# Reading the interface of a DksA minibinder

Target, a DksA C4-type domain-containing protein from Deinococcus: MTSTDEQLLQDFFRIRVIADRAVLEVACLSWEGPHTPITTWETVEELRSGMDAQARARAALEDERWFGVCTLCGERNPNGWLMTLDDECICHRCAERHRQIVF

Starting 68-residue minibinder: GKGMSFEEAEKLLEKWLKILEKHPKLKRHARILKKVLENGKKGKLKNPRNDYYVMVRHIEKVKKRYLQ

Predicted complex (target, then binder):
Amino acid sequence: MTSTDEQLLQDFFRIRVIADRAVLEVACLSWEGPHTPITTWETVEELRSGMDAQARARAALEDERWFGVCTLCGERNPNGWLMTLDDECICHRCAERHRQIVF
Amino acid sequence: GKGMSFEEAEKLLEKWLKILEKHPKLKRHARILKKVLENGKKGKLKNPRNDYYVMVRHIEKVKKRYLQ
């Protein structure tokens, strides 16, 4: 029962090595216009000797800077897949299914 | 291409809201759009660019289906 969080860990995190430094980065979904999606990679933290990258990524899944939980289905989503409708944080799938928003 | 700015999207959505409010069969879409715009103006959206751009795409499709 780890499919959503495991998929997020797989799809939204990477380790970038610059010179001899490792940096954990997270994908941030945004837009340059209503029809121009962009992805930027933001620094989560520098990975120093002894740090477990997977554990740091799992901690980042709970960070409101990057992710939130849909109030209707309870699934974690990157913030770019969430919107505010009727004062609730709702993922795009639930907004389409329950509020007839066309994505 | 370069997309519409956040401010341009807000102006467009405000214009579209007035159109939608005049059509009884589109009142639900108008209500949703109005609430998004109200929350945007009050600073209550966590991701205002995303929410406004979702609404632009959504209303474009509503207009295509019901007004063209």
């Amino acid at each position: 029962m780890t499919s959503t969080d495991e998929q997020l860990l797989q799809d939204f995190f990477r380790i970038r090595v610059i010179a001899d430094r490792a940096v954990l980065e997270v994908a941030c979904l945004s837009w340059e216009g209503p029809h121009t999606p962009i992805t930027t990679w933001e620094t989560v933290e520098e990975l120093r000797s002894g740090m477990d990258a997977q554990a740091r990524a799992r901690a980042a899944l709970e960070d409101e800077r990057w992710f939130g939980v849909c109030t209707l289905c309870g699934e974690r989503n990157p913030n770019g897949w969430l919107m505010t409708l009727d004062d609730e944080c709702i993922c795009h799938r639930c907004a389409e299914r329950h509020r007839q928003i066309v994505f | 291409g370069k997309g519409m700015s956040f401010e341009e999207a807000e102006k467009l959505l405000e214009k579209w809201l007035k159109i939608l409010e005049k059509h009884p069969k589109l009142k639900r879409h108008a209500r949703i759009l109005k609430k998004v715009l109200e929350n945007g103006k009050k600073g209550k959206l966590k991701n205002p660019r995303n929410d406004y751009y979702v609404m632009v795409r959504h209303i474009e499709k509503v207009k295509k289906r019901y007004l063209q």

The binder's third helix lies across the target's Trp31–His35 stretch, Met83 and the tail ending at Phe103. Its second helix reaches target Asp87 and Arg99–Ile101.

All structures and binding effects here come from computation, not experiment. Each candidate is compared with the parent, the best design so far. Substitutions are always in the binder.

## 1. Positions 44 and 51

Q: Lysine 44 grazes target Thr84, while aspartate 51 rests against target Met83 and hydrogen bonds to Thr84's backbone. Could changing lysine 44 to serine and aspartate 51 to leucine weaken binding?

A: Yes, the prediction is weaker. Leu51 still meets Met83 but cannot hydrogen bond, Ser44 has no lasting contact, and the binder's links to target Asp87 disappear. Either substitution could be responsible.

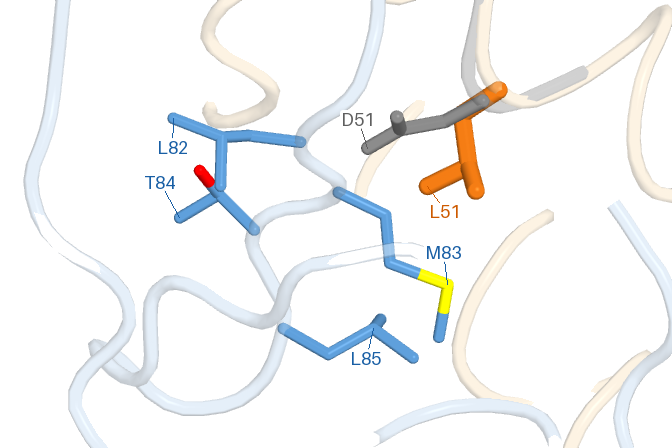
Aspartate 51 to leucine beside target Met83 and Thr84, with the old side chain gray, the new one orange and target residues blue. In every panel, a dashed line is a polar contact in that particular model; the text counts only contacts that most of the models share.

## 2. Positions 4, 31 and 60

Q: Methionine 4 leans on target Pro34, arginine 31 has no regular partner, and glutamate 60 hydrogen bonds to target His35. Would methionine 4 to asparagine, arginine 31 to isoleucine and glutamate 60 to aspartate alter binding?

A: Yes, predicted binding is far weaker. No reliable bound arrangement emerges, so contacts cannot single out a cause.

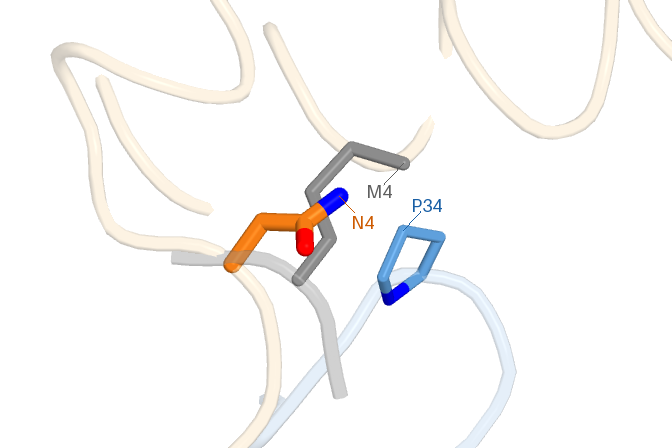
Methionine 4 to asparagine near target Pro34.

## 3. Position 46

Q: Lysine 46, in a loop, only brushes target Thr84. Would the binder fare better or worse with lysine 46 to arginine?

A: Better, by prediction, and this becomes the parent. Arg46 hydrogen bonds to target Asn79 and the backbones of Glu64 and Phe67, while its own backbone bonds to Thr84. Arginine's broad guanidinium group probably bridges acceptors that lysine's single amine cannot.

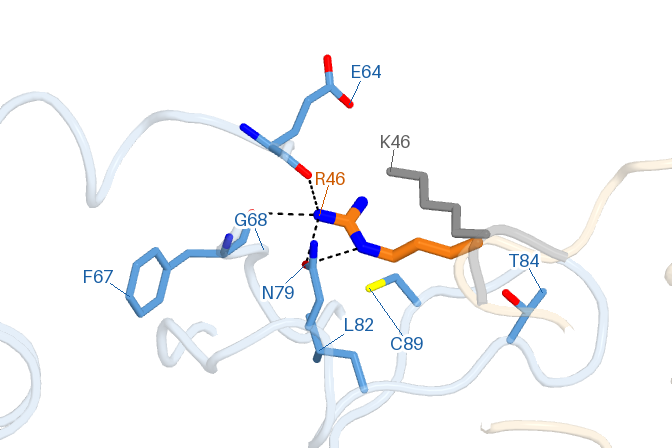
Lysine 46 to arginine among target Glu64, Phe67, Asn79 and Thr84.

## 4. Position 53

Q: Tyrosine 53, in the third helix, covers target Trp31, Gly33 and Pro34. Is tyrosine 53 to methionine a gain-of-affinity substitution?

A: Yes, computed affinity improves, and it is carried forward. Met53 covers the same residues, and binder Met4 and Arg49 gain hydrogen bonds to target Glu32's backbone. A slimmer, flexible side chain may let its neighbours settle closer.

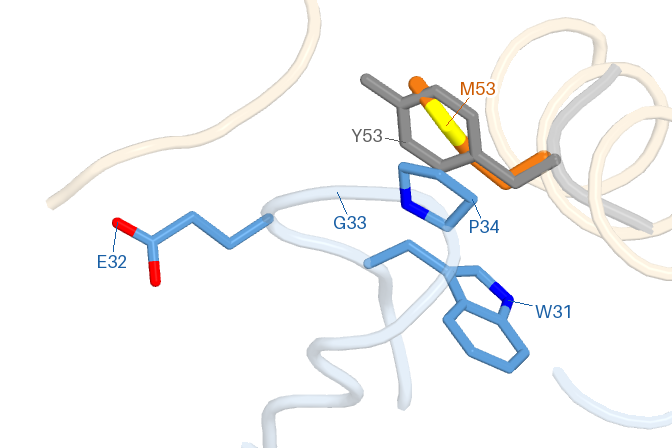
Tyrosine 53 to methionine against target Trp31, Gly33 and Pro34.

## 5. Position 51

Q: Aspartate 51 engages target Met83 and Thr84's backbone. Could aspartate 51 to serine loosen the interaction?

A: Yes, it likely weakens it greatly. Ser51 hardly reaches Met83 and loses the hydrogen bond. Since leucine also lost that bond, the site seems to need both reach and an acceptor.

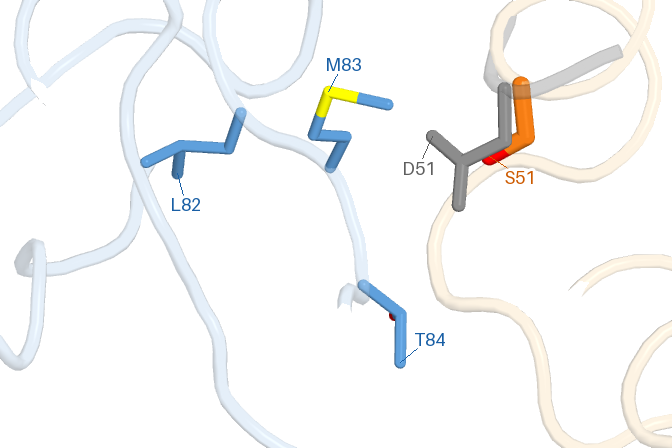
Aspartate 51 to serine beside target Met83 and Thr84.

## 6. Positions 4 and 61

Q: Methionine 4 touches target Pro34, and lysine 61 lies along target Val102 while hydrogen bonding to Phe103's backbone. Would methionine 4 to lysine with lysine 61 to leucine change binding?

A: Yes, it is expected to be much weaker. Lys4 keeps its backbone bond to Glu32 but leaves Pro34; Leu61 keeps Val102 but loses the Phe103 bond. Either loss might matter.

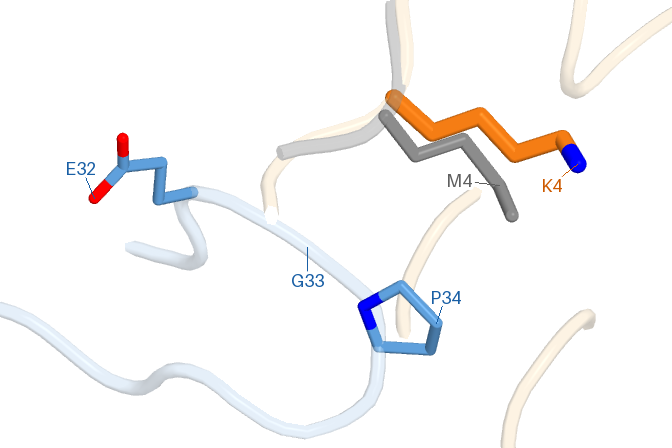
Methionine 4 to lysine near target Glu32, Gly33 and Pro34.

## 7. Position 54

Q: Valine 54 nestles against target Met83 and Phe103. Is binding better or worse after valine 54 to phenylalanine?

A: Worse, the model suggests. Phe54 keeps both partners and adds target Trp31 and His92, so contacts alone don't explain this. The ring may be too bulky.

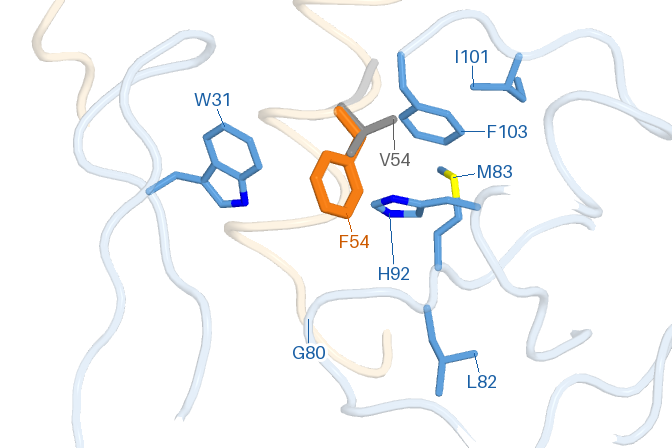
Valine 54 to phenylalanine among target Trp31, Met83, His92 and Phe103.

## 8. Position 54

Q: At that same Met83–Phe103 patch, does valine 54 to isoleucine gain affinity?

A: No, predicted affinity is about unchanged, so the parent stays. Ile54 touches the same pair, suggesting room for one extra carbon but little reward.

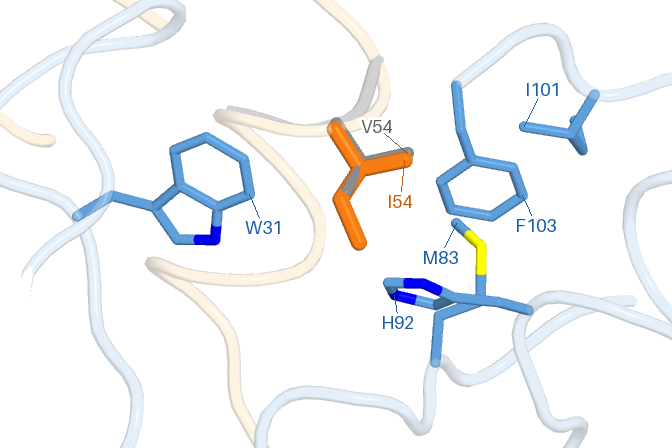
Valine 54 to isoleucine beside target Met83 and Phe103.

## 9. Positions 3, 49 and 54

Q: Glycine 3 skims target Glu32 and Gly33, arginine 49 bonds to the target backbone at Trp31 and Glu32, and valine 54 meets Met83 and Phe103. Could glycine 3 to proline, arginine 49 to phenylalanine and valine 54 to isoleucine weaken binding?

A: Unlikely; they are predicted to strengthen it, and all three are kept. Phe49 trades hydrogen bonds for aromatic contact with Trp31, Ile54 adds target His92, and Pro3 stays peripheral. Isoleucine alone was neutral, so the gain probably involves the others.

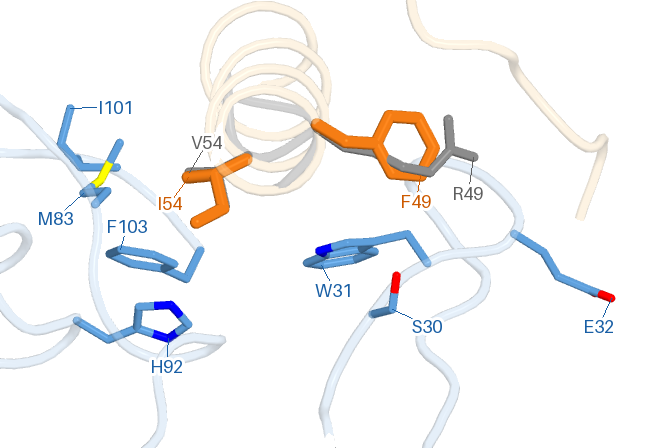
Valine 54 to isoleucine and arginine 49 to phenylalanine near target Trp31, Met83, His92 and Phe103.

## 10. Position 2

Q: Lysine 2 lightly contacts target Gly33 and Pro34. Would lysine 2 to arginine make any difference?

A: Essentially none is predicted, and the parent stands. Arg2 is equally marginal, with apparently nothing to grip.

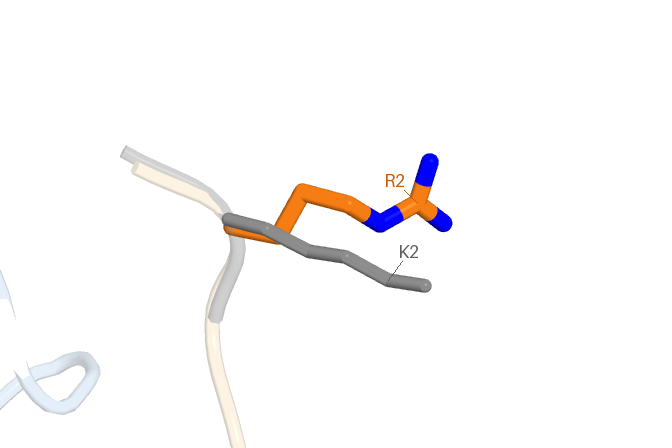
Lysine 2 to arginine, with no target residue close enough to draw.

## 11. Positions 51 and 58

Q: Aspartate 51 holds target Met83 and Thr84; histidine 58 meets target Ile101 and Val102, bonding to the latter's backbone. Is binding better or worse after aspartate 51 to tyrosine and histidine 58 to phenylalanine?

A: Far worse, apparently: the model finds no convincing placement. Both substitutions replace hydrogen-bonding residues with larger rings, and their effects cannot be separated.

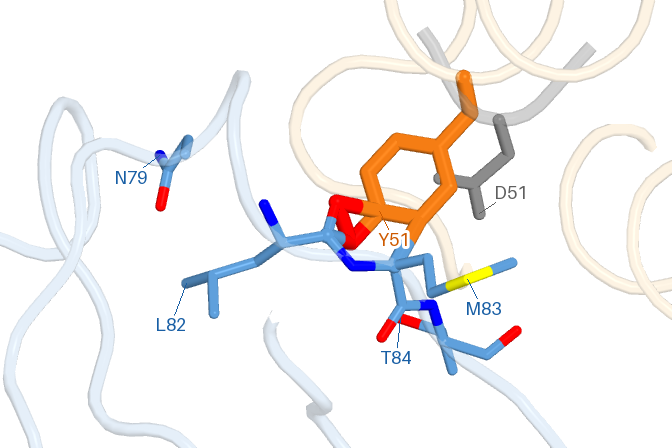
Aspartate 51 to tyrosine near target Leu82, Met83 and Thr84.

## 12. Positions 2 and 63

Q: Lysine 2 grazes target Gly33 and Pro34, and lysine 63 has no steady partner. Do lysine 2 to arginine and lysine 63 to leucine raise affinity?

A: No, computed affinity stays similar, and neither is adopted. Both positions remain largely outside the interface.

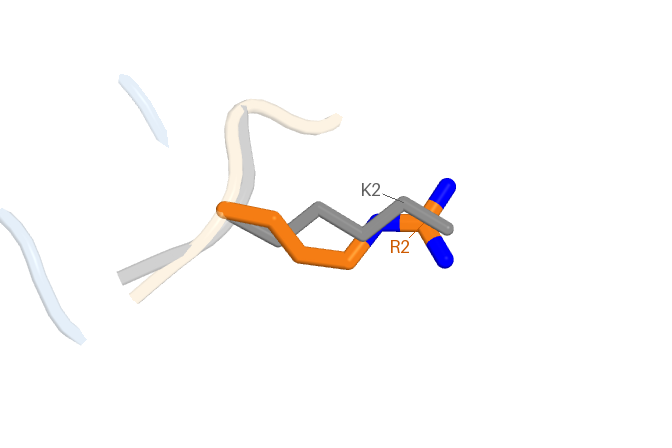
Lysine 2 to arginine, with no target residue within drawing range.

## 13. Position 45

Q: Leucine 45, in a loop, sits against target Thr84. Could leucine 45 to phenylalanine weaken the interaction?

A: Yes, a large drop is predicted. Phe45 loses Thr84, and the binder's Arg31 and Asn39 lose target Asp86 and Asp87, respectively. The ring probably fits poorly and shifts its neighbours.

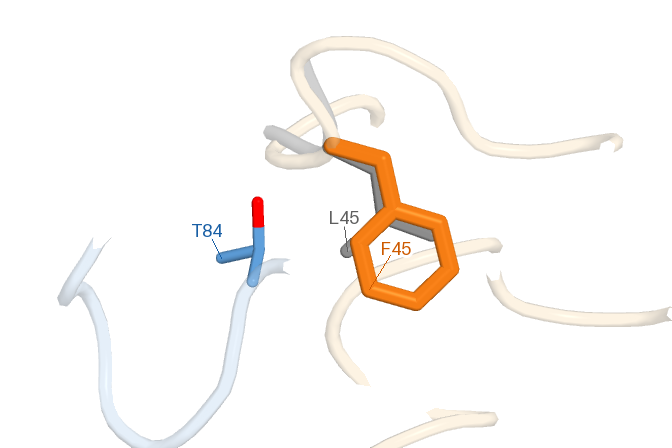
Leucine 45 to phenylalanine beside target Thr84.

## 14. Positions 16 and 63

Q: Neither tryptophan 16, in the first helix, nor lysine 63 consistently touches the target. Would tryptophan 16 to glycine with lysine 63 to leucine affect binding?

A: Yes, modelled binding is stronger, and both join the parent. Neither new residue touches the target, but binder Ile32, Met55 and Lys61 gain contacts with Arg99, Met83 and Phe103, respectively. Leu63 showed no benefit earlier, hinting that removing tryptophan lets the helices shift, though Gly16 is untested alone.

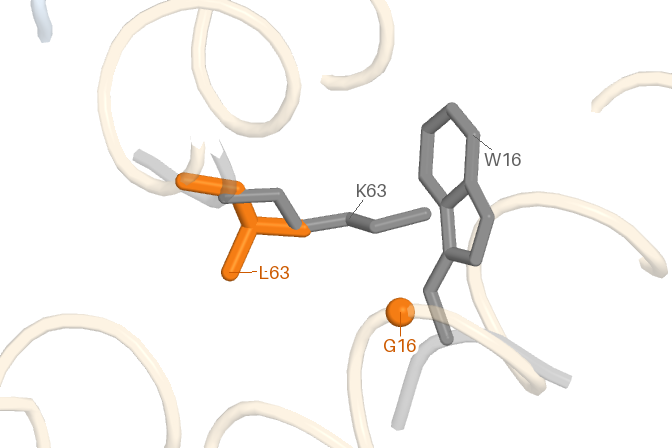
Tryptophan 16 to glycine and lysine 63 to leucine, with no target residue near enough to draw.

## 15. Positions 1 and 60

Q: Glycine 1 brushes target Thr36, and glutamate 60 hydrogen bonds to target His35. Do glycine 1 to valine and glutamate 60 to aspartate help or hurt?

A: They hurt predicted binding badly. Val1 loses its faint contact and Asp60 its hydrogen bond. Aspartate, one carbon shorter, plausibly falls short of His35, but it is never tested alone.

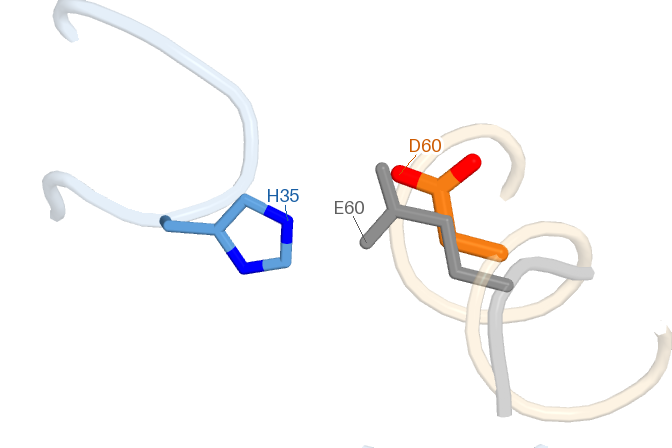
Glutamate 60 to aspartate beside target His35.

## 16. Positions 49 and 65

Q: Phenylalanine 49 lies against target Trp31, and arginine 65 skims target Val102. Do phenylalanine 49 to glutamine and arginine 65 to glutamine gain affinity?

A: No, expected affinity falls. Gln49 bonds to Trp31's backbone instead, binder Asn50 loses its bond to target Leu82, and Gln65 makes no lasting contact. Losing the aromatic contact is a plausible cause, though not isolated.

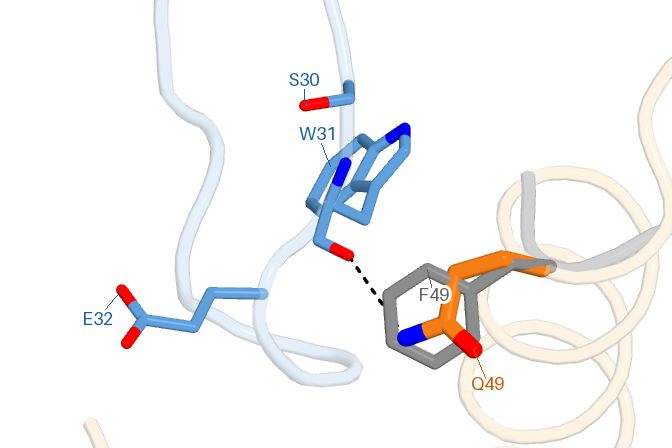
Phenylalanine 49 to glutamine near target Ser30, Trp31 and Glu32.

## What this target wants

The best design is candidate 14, predicted to bind far better than the start: GKPMSFEEAEKLLEKGLKILEKHPKLKRHARILKKVLENGKKGKLRNPFNDYMIMVRHIEKVLKRYLQ

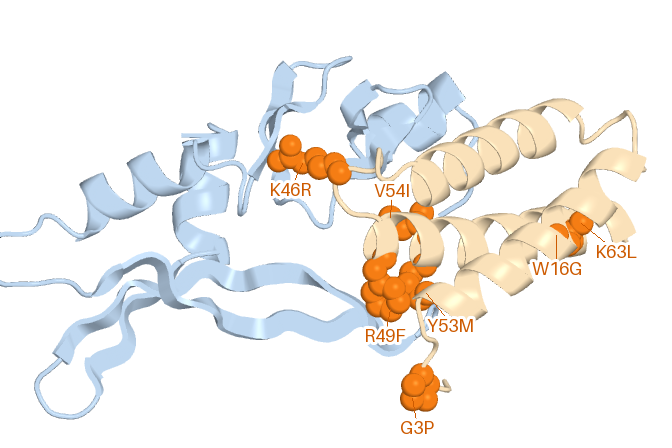
The final complex, with the target pale blue, the binder pale orange and side chains that differ from the start as orange spheres.

The predictions favor a nonpolar face over target Trp31, Pro34, Met83 and Phe103: flexible methionine at binder position 53, valine or isoleucine at 54 and, less certainly, phenylalanine at 49 and methionine at 4. Leucine at 45 suits target Thr84.

Around that face, they favor polar side chains that reach the target's backbone, most clearly arginine at 46 and aspartate at 51. Binder Asn50, Arg57, His58 and Lys61 also bond to backbone, Glu60 to His35, and Arg31, Lys35 and Asn39 to the acidic Asp86–Asp87 loop, though their individual contributions are untested.

They disfavor phenylalanine at 45 or 54, replacing Asp51, and combinations that shorten Glu60 or strip the hydrogen bonds from His58 or Lys61.